The target is an HNH endonuclease domain-containing protein from Acetobacteraceae, possibly just one domain of it. The binding site centers on a helix that includes A111, R112, A115, E116 and its neighbors.

Target sequence: MAAAMTWSDPARDVAFPRARALTLMTEGHIVHCVWSGKRLTADNLDVDHCLPWSAWPCSDLWNLMPTDRRVNQVSKRDRLPSAEALTAAEDSISTWWTAAYLQPGDPILPARFRAEAVASLPGITISGSPDSKTIYTALGLQRVRLRQNQGVPEWAWRS

Starting design, a 65-residue minibinder: MAKIRFSVEEIDGRKVIRIESLDANPEEIVRIFGASKRASEVAIEYLEENFPENKELIERLKRRR

A model of the two together, with the target as the first chain:
Amino acid sequence: MAAAMTWSDPARDVAFPRARALTLMTEGHIVHCVWSGKRLTADNLDVDHCLPWSAWPCSDLWNLMPTDRRVNQVSKRDRLPSAEALTAAEDSISTWWTAAYLQPGDPILPARFRAEAVASLPGITISGSPDSKTIYTALGLQRVRLRQNQGVPEWAWRS
Amino acid sequence: MAKIRFSVEEIDGRKVIRIESLDANPEEIVRIFGASKRASEVAIEYLEENFPENKELIERLKRRR
């Protein structure tokens, strides 16, 4: 009975961000892998948990990144991005959040994105409406907590 | 008034999202919230409270969880 009868299918968790990425592409926008910078298409797109599901089961939108399938499946897998990898990805991550969640014509999605960040990231105050920089900084702090508390293996992207 | 307002509350050491107000129809709610466990739970609670007659939509969200 202690079985995780609840949320055990991460493929369902990534469906919404994947659909957002595909819609952006159909609308003529270029979506890049947050790690390698490679232009994504329907054929090479994966959605990755930036902080890996195996270390911390969190599928809130801020944690779900468009990535090249080969980078995600072969290189990163379930490892924690190193501080260097995350720093190098900051602009790409911010661009992704803005395009996918913060610039839609529907104001509901930006509110969902920010509320999820407030709910899951310990470094964000409940009374705030955090901007992308605040959320990115809190993501980096959570990376540090996972590294220190669980010893999750780190991953560095090599171009 | 904003189209949607959220609150975040701490219950039993967990932060829980609630929708305080939402200017959207039930189908928009399902479309926007239907993919993740957290999003589905937030939407289901709101739909059961405010649109309980939409049983098929609520059950569709519950099946996706």

The starting binder laid two strands and a helix against this site and the flanking target residues I108 and I126, while its later helices reached the target's W7, R12 and D60. Every structure and binding outcome here was computed, not measured.

## Mutant 1: S36R and R65L

S36R with R65L was likely a setback. The binder's S36 had only grazed the target, while R65 lay against target W7 and made a backbone hydrogen bond to R12. The mutant could not be placed reliably, leaving the cause unclear.

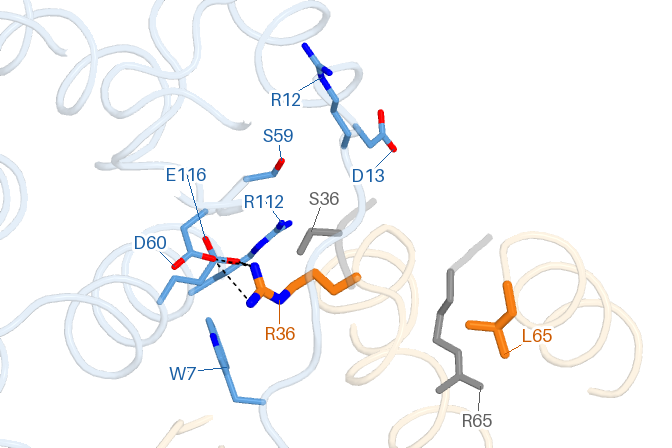
S36R and R65L near target W7, R12 and R112, with old side chains gray, new ones orange and target residues blue. Only one of the repeated predictions is pictured each time, with dashes for its possible hydrogen bonds; the text counts only contacts that most of the models share.

## Mutant 2: F33E and R64K

Predicted affinity went down with F33E and R64K. The binder's F33 had rested on target I108 and R112, and R64 had made a backbone hydrogen bond to R12. No dependable pose emerged. Putting a charge beside greasy I108 may have been costly.

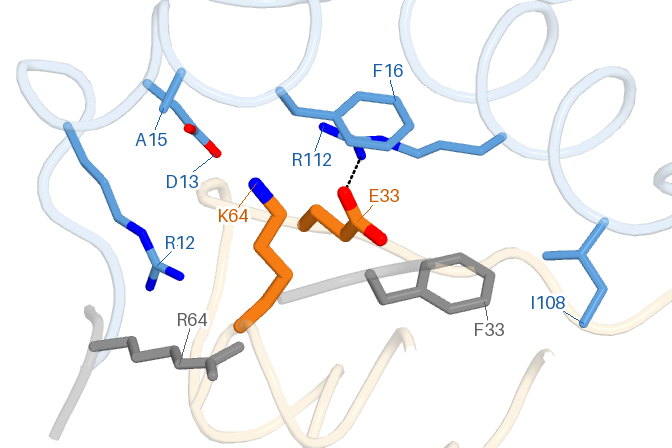
F33E and R64K with target R12, F16, I108 and R112.

## Mutant 3: I32M and K37Y

In the model, I32M and K37Y made the binder less sticky. Its I32 had touched target I108 and hydrogen-bonded through the backbone to R112, while K37 leaned on W7. With the new pose uncertain, neither mutation could be singled out.

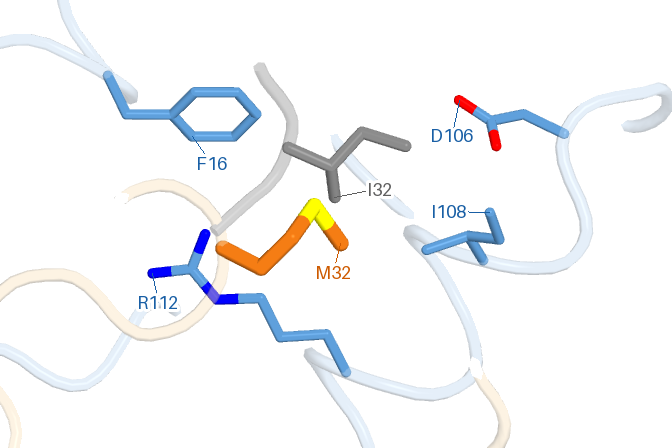
I32M with target F16, D106, I108 and R112.

## Mutant 4: K15M and F33M

K15M with F33M seemed unfavorable to predicted binding. The binder's K15 had hydrogen-bonded to the target backbone at V118 and L121, which methionine's side chain cannot do, and F33 had covered I108 and R112. The model found no convincing fit.

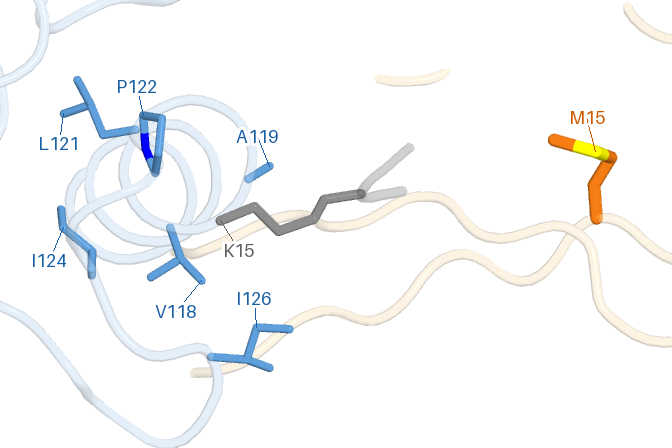
K15M, laid onto the earlier pose, near target V118, L121 and I126.

## Mutant 5: L22Y and R65Y

Next came L22Y and R65Y, and computed affinity worsened. Bulky rings replaced the binder's leucine against target I108 and its arginine against W7. The mutant had no trustworthy pose to show which mattered.

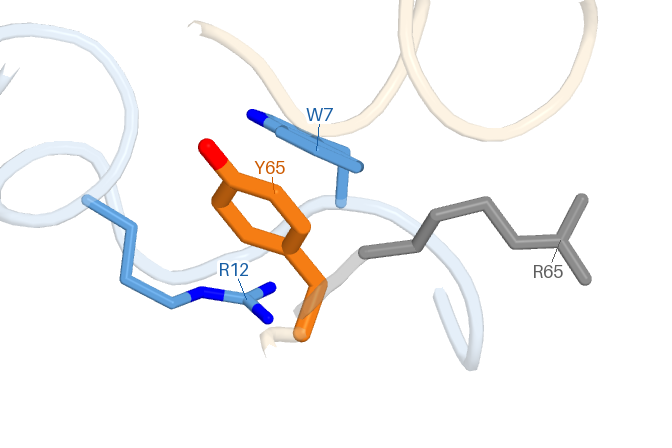
R65Y, laid onto the earlier pose, with target W7 and R12.

## Mutant 6: K15I and R38K

K15I with R38K was likely a step backward, again with no clear pose. Isoleucine could not supply K15's hydrogen bonds to the target backbone. Lysine kept the charge of binder R38, but may have been a poorer salt-bridge partner for target D60.

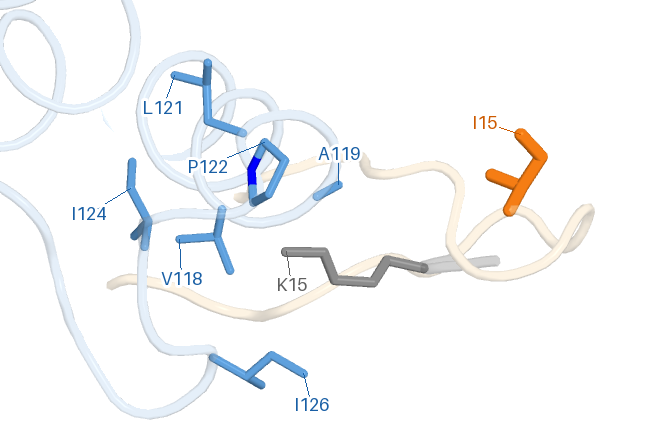
K15I, laid onto the earlier pose, near target V118, L121 and I126.

## Mutant 7: F33Y and R64Y

Predicted affinity fell for F33Y with R64Y. One added a hydroxyl to the ring against target I108 and R112, and the other removed a positive charge near target R12. The placement was too uncertain to explain the drop, and the starting design remained the running best.

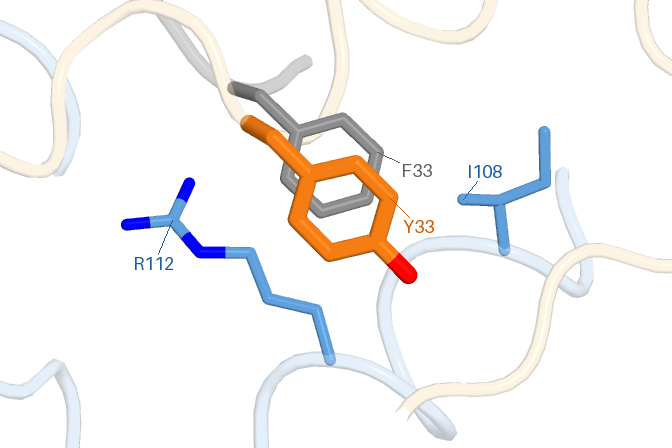
F33Y, laid onto the earlier pose, with target I108 and R112.

## Mutant 8: K15R and A35D

K15R and A35D made the modelled binder stickier. Binder R15 hydrogen-bonded to the target backbone at V118 and I124, where lysine had used V118 and L121, and still lay on A119 and I126. A35 had only brushed the target, but D35 pressed against F16 and formed a salt bridge with R112, a plausible source of the gain.

Elsewhere, binder E28 picked up target I108, while K3 and K37 lost their contacts. Both mutations entered the running best.

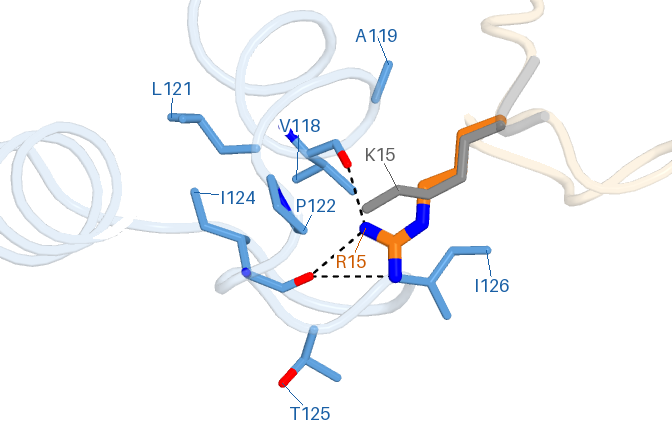
K15R with target V118, A119, L121, I124 and I126.

## Mutant 9: S7V and A39G

Placed in the running best, S7V and A39G seemed inconsequential for predicted binding. Binder position 7 had no lasting contact either way, and glycine gave up only A39's faint touch on target R112 and E116. Binder R38 gained contact with E116, but neither mutation was kept.

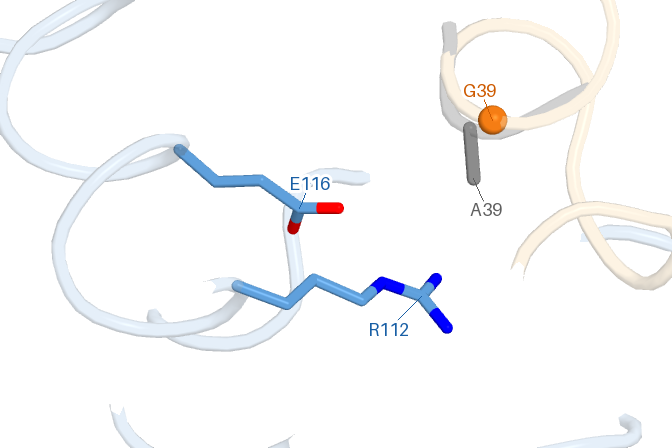
A39G with target R112 and E116.

## Mutant 10: R15K and I32V

With R15K and I32V, computed affinity held about level, so the running best stood. Binder K15 kept the hydrogen bonds to target V118 and I124, though it let go of I126. The smaller V32 still reached I108 and kept its backbone bond to R112.

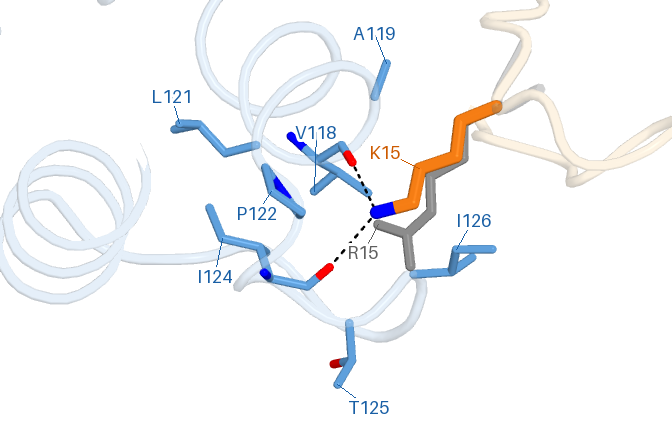
R15K with target V118, A119, I124 and I126.

## Mutant 11: F6I and F33N

F6I with F33N was likely a setback. Binder F6 had covered target A111, R112 and A115, and F33 had covered I108 and R112. Without those rings the binder adopted a different pose, with I6 pairing backbone to backbone with target A4 and T6, and N33 with S120. The lost packing had probably helped anchor the original arrangement.

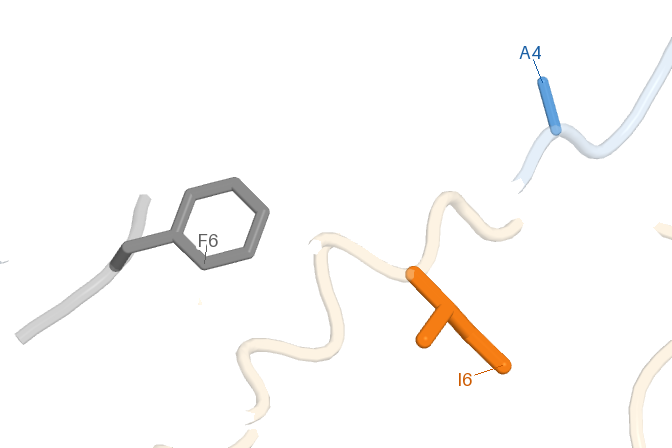
F6I near target A4, with the old binder laid onto the new pose.

## Mutant 12: R15K and I32M

Predicted affinity stayed about the same with R15K and I32M, and neither was kept. Binder K15 held its hydrogen bond to target V118 but not I124. M32 reproduced isoleucine's contacts, while E28 slipped off target I108. Methionine's tolerance here hints that K37Y was the trouble in mutant 3, although the background differed.

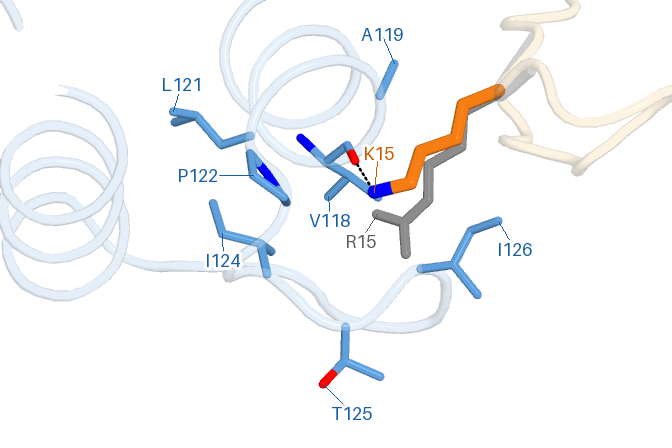
R15K with target V118, A119, I124 and I126.

## Mutant 13: R15K and D35P

R15K and D35P left the binder less sticky in the model, with no reliable pose. Since R15K had been tolerated twice, suspicion fell on proline. It cannot replace D35's salt bridge to target R112, and it may also have distorted the binder's loop.

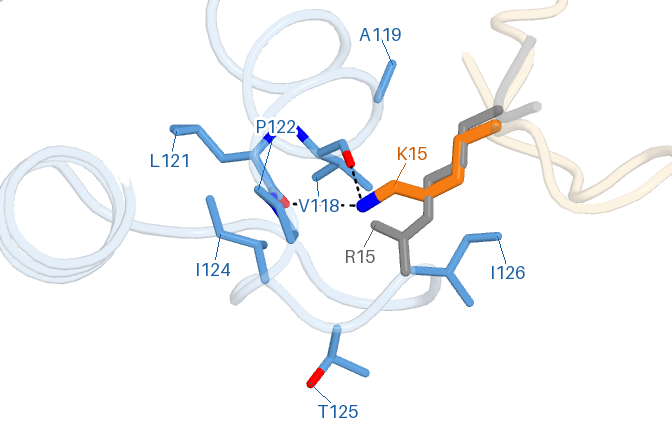
R15K near target V118, L121, I124 and I126.

## Mutant 14: E9R and F33M

E9R with F33M seemed strongly favorable to predicted binding, and both joined the running best. The contacts did not explain why. Binder position 9 only skimmed target I126 before and after, and M33 kept R112 while losing I108. The charge reversal may have acted at longer range, but it was not tested alone.

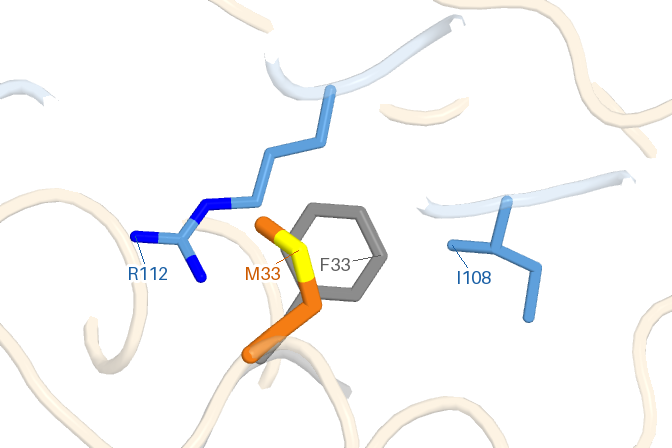
F33M with target I108 and R112.

## Mutant 15: F6Y and S7V

With F6Y and S7V, computed affinity worsened sharply. Binder Y6 kept phenylalanine's contacts with target A111, R112 and A115 and added I108, while V7 stayed clear of the target. Nothing in those contacts accounted for so large a loss.

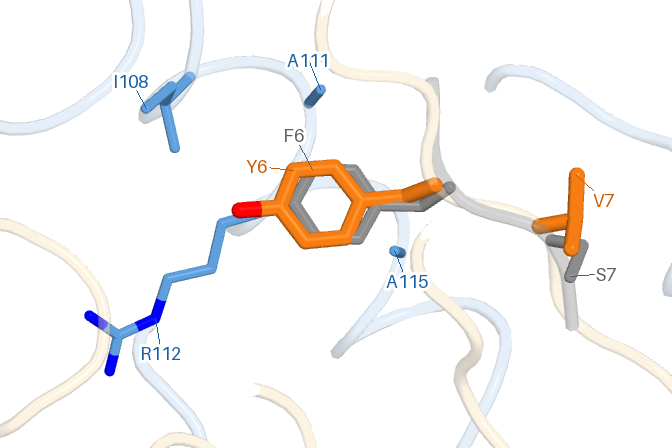
F6Y and S7V with target I108, A111, R112 and A115.

## Mutant 16: M33Y and R64Q

M33Y with R64Q was likely a major setback. Binder Y33 stayed on target R112 and added a hydrogen bond to E116, while Q64 traded arginine's packing on R12 for a backbone hydrogen bond. New hydrogen bonds need not repay the cost of stripping water from polar groups, though these contacts left the cause open.

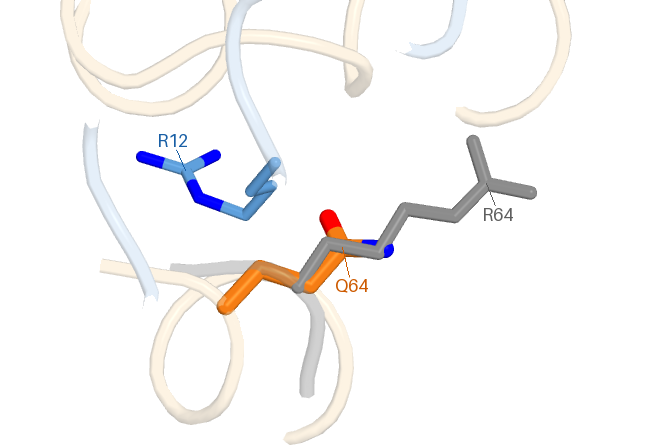
R64Q with target R12.

## Mutant 17: F6Y and M33F

Predicted affinity went up with F6Y and M33F, and both were carried forward. Binder Y6 sat on target A111 and A115 but left R112, while the restored F33 again spanned I108 and R112. Binder I4 gained A111 and L22 gained I108, as V8 lost A115 and A119.

F6Y had fared badly alongside V7 and M33, so its value probably depended on the surrounding binder residues.

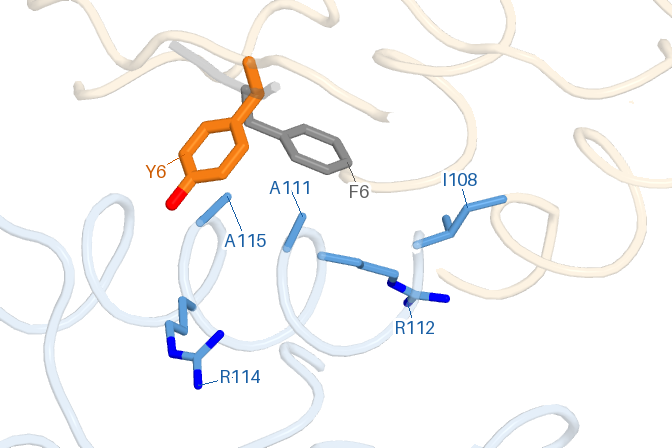
F6Y with target I108, A111, R112 and A115.

## Mutant 18: I17V and R60E

Next came I17V and R60E, and computed affinity worsened. Binder I17 had spanned target A115, E116 and A119, but the shorter valine reached only A119. Binder position 60 had no stable contact either way. Although Y6 regained target R112 and R64 made a backbone bond to R12, the thinner packing at 17 plausibly hurt, as the charge reversal might have.

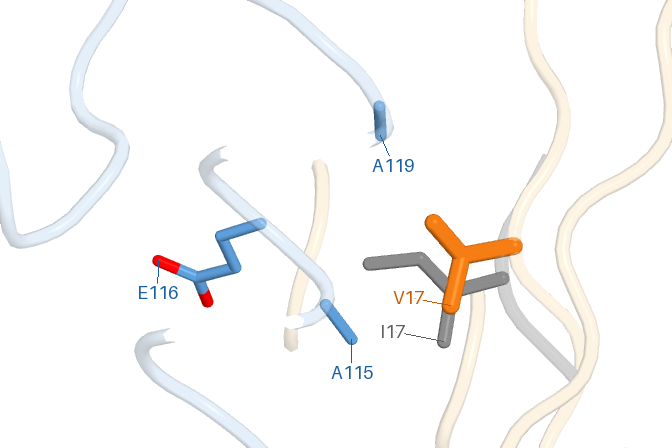
I17V with target A115, E116 and A119.

## What the target wants

The overall best was mutant 17, carrying F6Y, E9R, K15R and A35D. Its predicted binding was far better than the starting design's, and its interface was modelled with confidence.

Final sequence: MAKIRYSVREIDGRRVIRIESLDANPEEIVRIFGDSKRASEVAIEYLEENFPENKELIERLKRRR

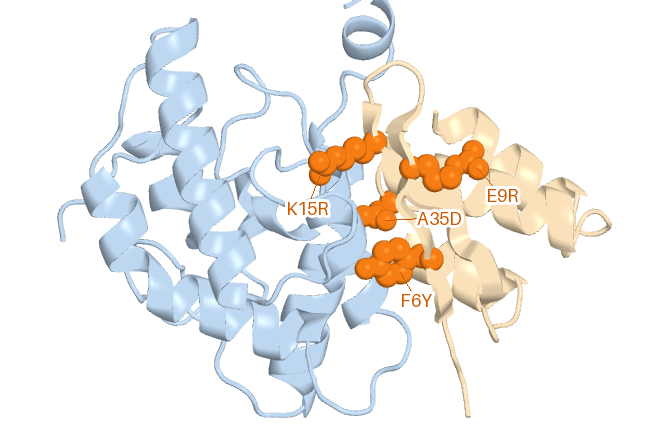
The final complex, with the target pale blue, the binder pale orange and side chains that differ from the start as orange spheres.

The predictions favored a hydrophobic face along the target's main helix and flanking loops. Binder I4, L22, I32 and F33 gathered around target I108, an aromatic ring at 6 covered A111 and A115, V8 met V118 and I126, and I17 spanned A115, E116 and A119. Position 32 also accepted valine or methionine, and position 33 did well with phenylalanine or methionine in the right company.

Around that face, the models favored arginine or lysine at binder 15 for hydrogen bonds to the target backbone, aspartate at 35 against target R112, and arginine at 38 against D60. R9 accompanied the largest gain, for unclear reasons.

The predictions argued against glutamate, asparagine or tyrosine at binder 33, a purely hydrophobic side chain at 15, proline at 35, and smaller side chains at 6 or 17. Every mutant that replaced R64 or R65 also lost ground. All these mutations came in pairs, so each warning remains an inference.